A protein surface that mixes oily and charged ground sets a binder two problems at once. Buried carbon wants close, well-shaped cover, while each charge or hydrogen-bonding group wants a partner to replace the water it gives up. The site considered here has both kinds of ground: a helix carrying aromatic and aliphatic side chains lies beside strands and a loop rich in glutamate, lysine and arginine. It belongs to a DUF4440 domain-containing protein from Bacillaceae, and the binder is an antibody Fv made of a VH and a VL domain. Every structure and every binding outcome described below was computed by a structure prediction model, and none was measured.

Target sequence: MKRLSIFIMLLLVLTACGSSDPEELTLLEGEQADEVADYLRSYKENMIESVNTGDFNNLEPYLITNNSFYHSLRRYTSDLHGEGTTKQLNQFDVNAVYEDEIGEIHADVDEMVTLYERGEESEIFRELRFELVRGGDDSLRIVTIKERK

Starting VH and VL sequences: VH: QVQLVQSGAEVKKPGASVKVSCRASGYWFDPYRYSWVRQAPGQGLEWMGWITPVNGDTDYSQKLQGRVTMTTDTSTNTVYMELRTLQSDDTAVYYCARDDFLGEMAPSKRGKYVWGQGTTVTVSS VL: DVVMTQSPLSLPVTLGQPASISCRSSQSLVRKNGDSDLNWFQQGPGQSPRRLIYKASNRDSGVPDRFSGSGSGTDFTLKISRVEAEDVGVYYCMQDSSKTHTFGGGTKVEIK

Residues are numbered sequentially along each chain. In the starting model, VH W28 lay against the target's helix residues S72, R75 and Y76, and VH M105 covered F69, S72, L73 and Y76. VH N55 hydrogen-bonded to the backbone of strand residue I145, and the backbone of VH G103 hydrogen-bonded to R126. On the VL side, R31 and K32 formed salt bridges with E127 and D110. In each round, swaps were made to the best design so far, called the reference.

The first round paired VH A106N with VL K99R, and the double mutant ranked better than the starting design, so it became the reference. Residue 106 sits in CDR-H3, where the alanine's backbone had hydrogen-bonded to Y76; the asparagine only grazed that tyrosine. Residue 99 is in CDR-L3. Its lysine had paired with D21, whereas the arginine hydrogen-bonded to the backbone of E147 and still lay against R148 and K149. Arginine can form more hydrogen bonds than lysine, which may have suited this edge, but the two swaps were never separated.

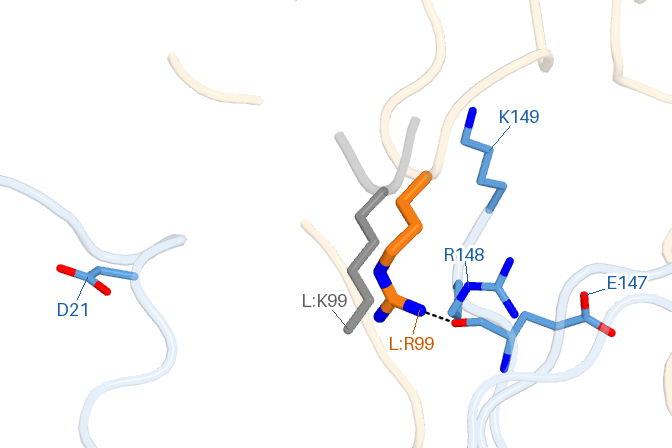
VL K99R, with the old side chain in gray, the new one in orange, and the target's D21, E147, R148 and K149 in blue. These views use one predicted model apiece and draw its polar contacts as dashes; the discussion ignores those that don't recur across predictions.

The next round tested VH M105L, in the middle of CDR-H3. It was predicted to be helpful and was carried forward. Leucine covered the same four helix residues as methionine had, F69, S72, L73 and Y76, while VH D57 lost a hydrogen bond to the backbone of E147. The list of contacts therefore does not account for the gain. Leucine is the more compact and less flexible side chain, and may simply have filled the same oily patch more neatly.

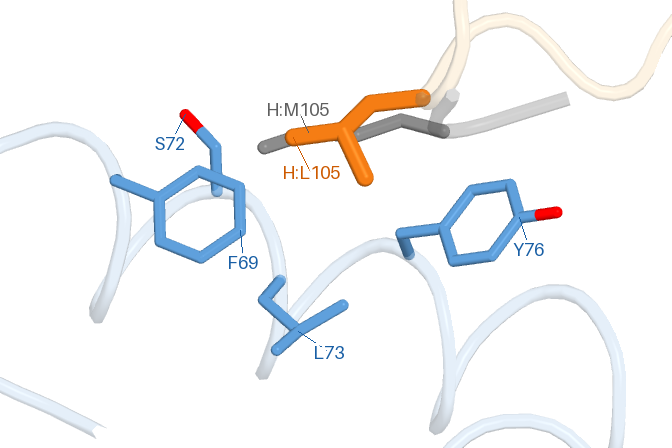
VH M105L over the target's F69, S72, L73 and Y76.

VH G103I came next, two residues earlier in the same loop. This design was expected to be a weaker binder, and the reference stayed as it was. Glycine has no side chain to offer, but its backbone hydrogen-bonded to R126. Isoleucine lost that bond and found no lasting contact of its own. The pose shifted, and VH W28 came away from Y76 even as VH N55 gained a hydrogen bond to T144. The added bulk probably disturbed the loop without finding a surface to cover.

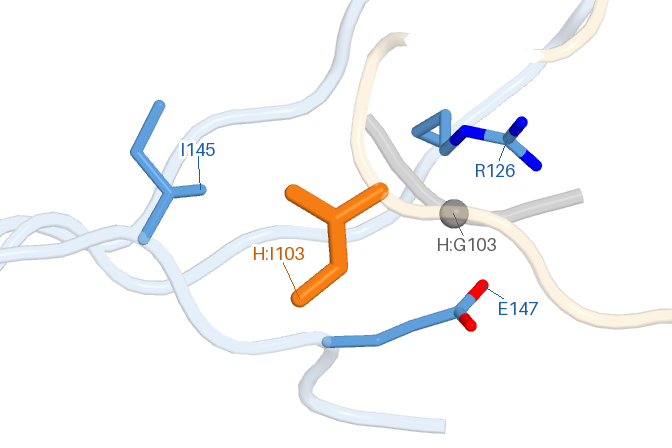
VH G103I near the target's R126, I145 and E147.

With VH K109L, at the far end of CDR-H3, the modelled interaction got weaker, so the swap was dropped. The lysine had formed a salt bridge with E120 and rested on S122. Leucine turned instead to L115 and I124, and the neighboring VH R110 took over the pairing with E120. Since the leucine did find oily partners, the likelier trouble is that a nonpolar side chain sits poorly in a stretch lined with glutamates.

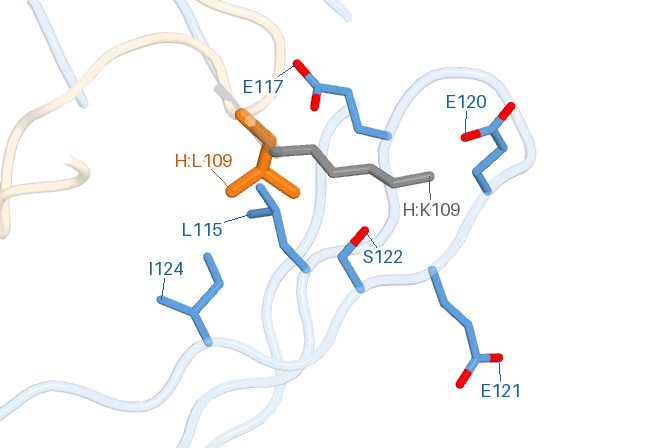
VH K109L among the target's L115, E117, E120, E121, S122 and I124.

VH G103K returned to the position beside R126, and it ranked far worse; the reference was unchanged. The model gave no trustworthy placement for this design, so there are no new contacts to read and the cause stays open. One possibility is that a long, positively charged side chain was unwelcome so near the target's arginine.

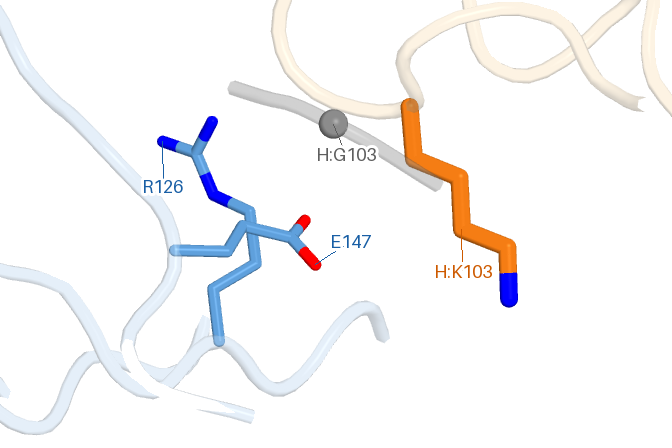
VH G103K near the target's R126 and E147.

A further round joined VH R33K in CDR-H1 to VH K109E in CDR-H3. The pair was predicted to be strongly harmful and was not kept. At 33, the arginine had only brushed K149, and the new lysine made a salt bridge with E147. At 109, the salt bridge with E120 disappeared and the glutamate held on to nothing. Contacts from VH F101 to E147 and from VH L102 to I124 and R126 were lost as well. A negative charge facing the target's own glutamates is a likely source of trouble, though the round cannot show how much each swap contributed.

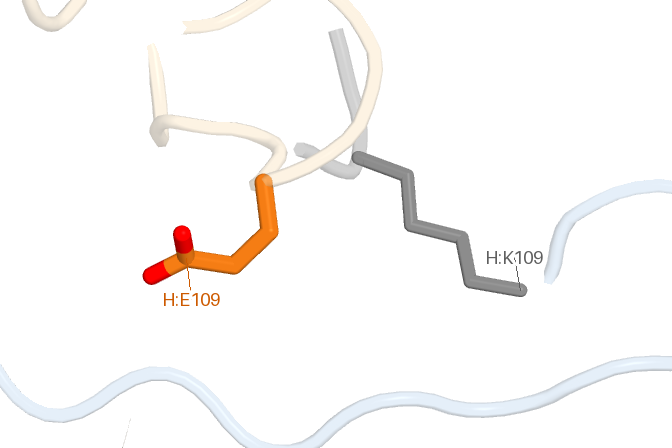
VH K109E, with the old binder laid onto the new pose and no target residue close enough to be drawn.

VH N55H in CDR-H2 was then combined with VH P107H in CDR-H3. Together they ranked worse than the reference, which was retained. On paper the histidine at 55 looked well placed: it kept the hydrogen bond to the backbone of I145, added one to T144 and lay on K146. Residue 107 had skimmed Y76, L80, L115 and E117 as proline, and as histidine it touched only Y76 and E83, just as lightly. The contacts do not explain the loss, and neither swap can be singled out for it.

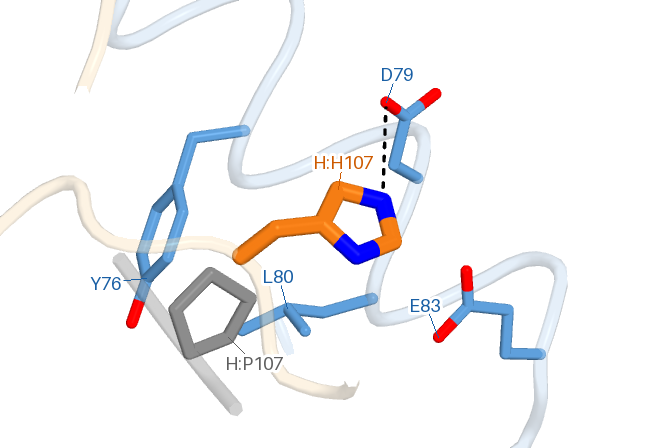
VH P107H near the target's Y76, D79, L80 and E83.

VH N55Y tried a larger aromatic ring at the same CDR-H2 position, this time alone. It was expected to be a weaker binder, and the reference held. The tyrosine packed against F69 and I145, and its backbone hydrogen-bonded to T144, but the asparagine side chain's bond to the backbone of I145 was gone. Next door, VH V54 gave up its backbone hydrogen bond to S68 and leaned on F69 and S72 instead. The ring was perhaps too big to preserve the small amide's polar contact.

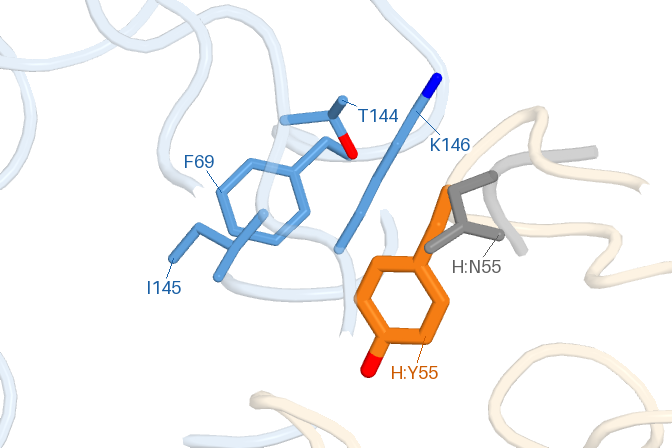
VH N55Y near the target's F69, T144, I145 and K146.

VH K109N put a neutral, polar side chain where the lysine had paired with E120. The swap was predicted to be harmless, with a ranking about level with the reference, which kept its lysine. Asparagine made no salt bridge and only skirted L115, E117 and S122. That single charge pair therefore seems to have counted for little in the prediction, and polarity may matter more here than a positive charge.

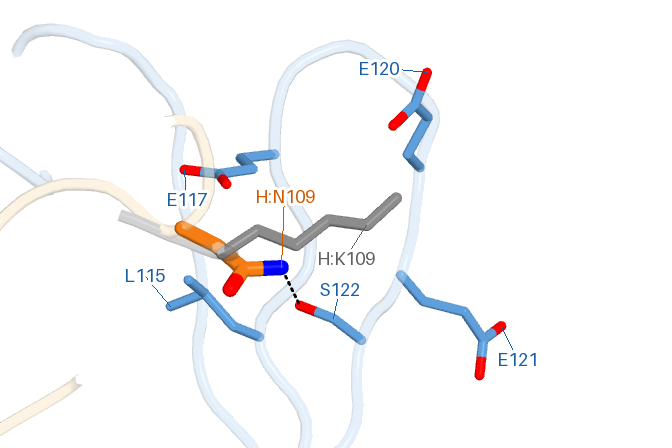
VH K109N among the target's L115, E117, E120, E121 and S122.

VH G103F placed an aromatic ring at the position beside R126. It ranked better and became the new reference. The phenylalanine spread over F69, S72, L73 and Y76, and its backbone kept the hydrogen bond to R126. The pose shifted around it: VH F101 moved from E147 to Y76, and VH L102 moved from I124 to I145. A large, flat, nonpolar side chain is a natural match for a patch that itself contains two aromatic rings, which probably underlies the gain.

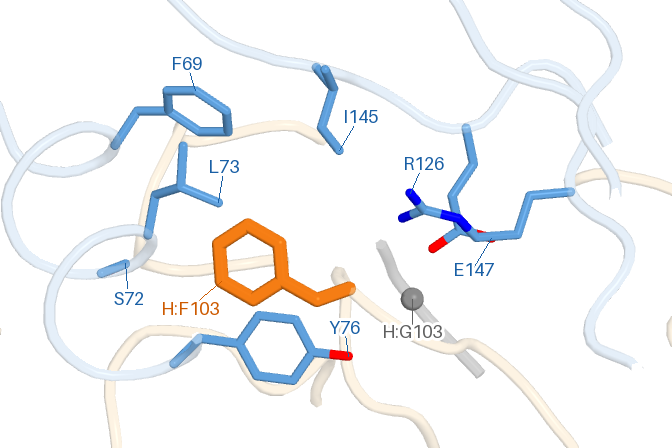
VH G103F with the target's F69, S72, L73, Y76, R126, I145 and E147.

VH P31I followed, in CDR-H1, at a residue with no steady contact to the target. The modelled interaction became much weaker, and the swap was set aside. Isoleucine did reach S72, and its neighbor VH D30 gained a hydrogen bond to S72 and a salt bridge with R75. Against that, VH W28 lost S72, VH F101 lost Y76 and VH L102 lost I145. The bulkier side chain probably crowded the tryptophan, and the new polar contacts did not make up for it.

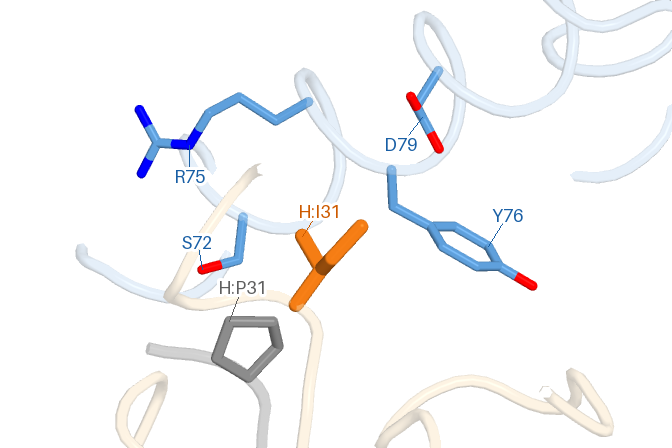
VH P31I near the target's S72, R75, Y76 and D79.

VH W28D, also in CDR-H1, exchanged the tryptophan for a small acid. It was predicted to be severely harmful, so the tryptophan stayed. The indole had covered S72, R75 and Y76; the aspartate touched none of them and came close to D79, which carries the same charge. The pose shifted, and VH F101 and VH L102 again lost Y76 and I145. Losing a broad aromatic surface and gaining a repulsive charge would both be expected to hurt.

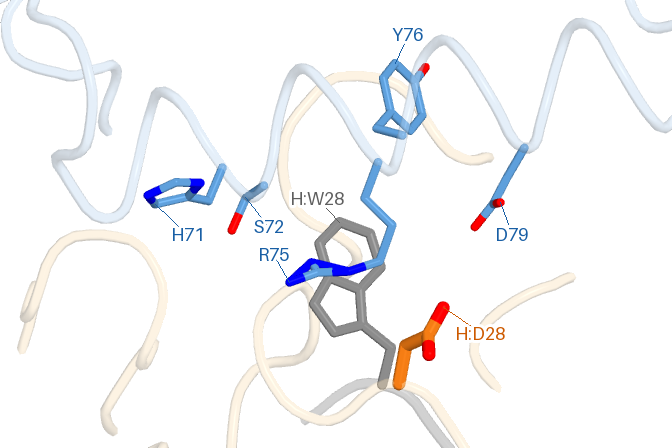
VH W28D near the target's H71, S72, R75, Y76 and D79.

VH N55S shortened the CDR-H2 side chain while leaving it polar. The design ranked far worse and was not adopted. Asparagine had rested on T144 and hydrogen-bonded to the backbone of I145, whereas serine merely brushed both. VH P107 gained contacts with L115 and I124, but VH V54 lost S68, VH F101 lost Y76 and VH L102 lost I145. Serine was probably too short to keep the hydrogen bond.

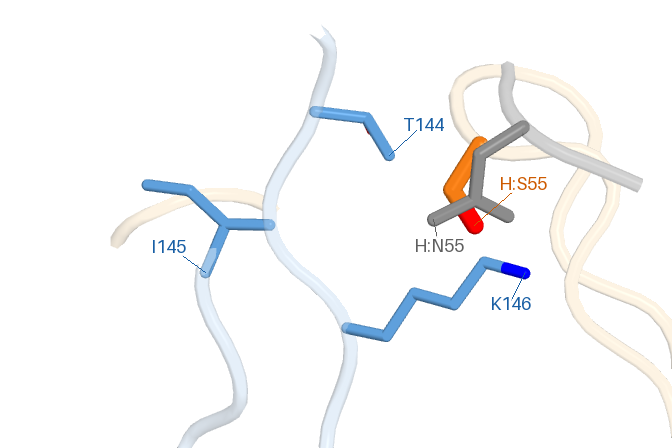
VH N55S near the target's T144, I145 and K146.

VH L105Q revisited the center of CDR-H3, where leucine, since the arrival of F103, had rested on E147 rather than on the helix. The outcome was about even, and the reference kept its leucine. Glutamine hydrogen-bonded to E147 and lay along R126. In this pose the site appears to accept either a polar or a nonpolar side chain, one kind of contact roughly replacing the other.

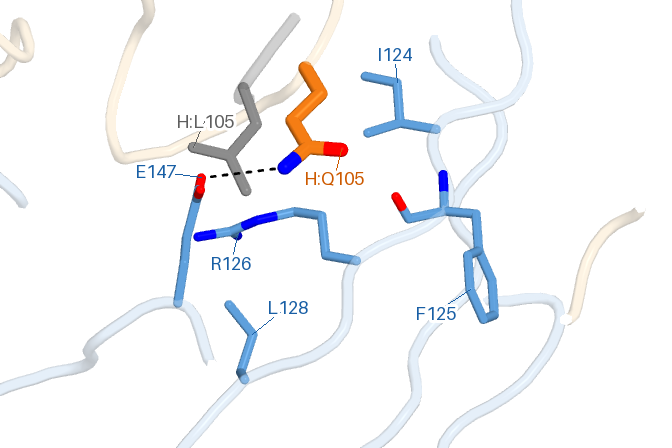
VH L105Q near the target's I124, F125, R126, L128 and E147.

VH F103L kept the side chain nonpolar but removed its ring. It was expected to be a much weaker binder, and the phenylalanine remained. Leucine left F69, S72, L73 and Y76 altogether, settled on I145 and K146, and lost the backbone hydrogen bond to R126. VH L102 and VH E104 also let go of I145 and I124. The smaller, non-aromatic side chain probably could not cover the helix patch as the ring had.

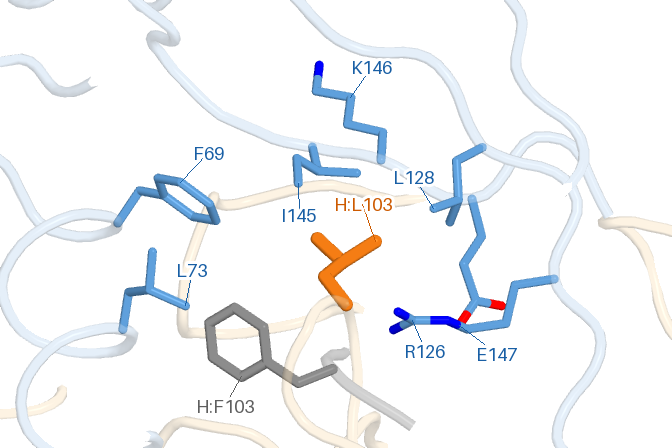
VH F103L near the target's F69, L73, R126, L128, I145, K146 and E147.

The best design overall was thus the one carrying VH G103F, M105L and A106N with VL K99R, and it was predicted to rank far better than the start.

Final VH and VL sequences: VH: QVQLVQSGAEVKKPGASVKVSCRASGYWFDPYRYSWVRQAPGQGLEWMGWITPVNGDTDYSQKLQGRVTMTTDTSTNTVYMELRTLQSDDTAVYYCARDDFLFELNPSKRGKYVWGQGTTVTVSS VL: DVVMTQSPLSLPVTLGQPASISCRSSQSLVRKNGDSDLNWFQQGPGQSPRRLIYKASNRDSGVPDRFSGSGSGTDFTLKISRVEAEDVGVYYCMQDSSRTHTFGGGTKVEIK

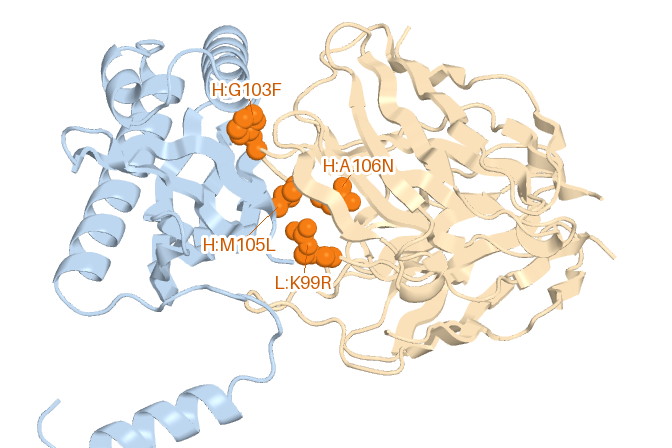
The whole final complex, with the target in pale blue, the binder in pale orange, and the side chains that differ from the start as orange spheres.

What the predictions favor at this target is an aromatic anchor on the helix, framed by precise polar contacts. At VH 103 they favor phenylalanine, which covers F69, S72, L73 and Y76; leucine fell far short of it, and isoleucine and lysine did worse even than glycine. At VH 28 they favor tryptophan over S72, R75 and Y76, and warn against an acid near D79. VH 31 touches nothing steadily, yet is best left as proline rather than isoleucine. At VH 55 asparagine is the side chain to keep, for its hydrogen bond to the backbone of I145: serine and tyrosine both lost that bond and ranked lower, while histidine kept it but was tried only alongside another swap. VH 109 faces glutamates and accepts lysine or asparagine, but not leucine; glutamate looks risky, though it was tested only together with R33K. VH 105 is more forgiving, with leucine preferred to methionine in the earlier pose and equal to glutamine in the later one. Arginine at VL 99 and asparagine at VH 106 helped as a pair, so their separate worth is unknown. The salt bridges from VL R31 to E127 and VL K32 to D110 persist in the final model, but no swap tested them.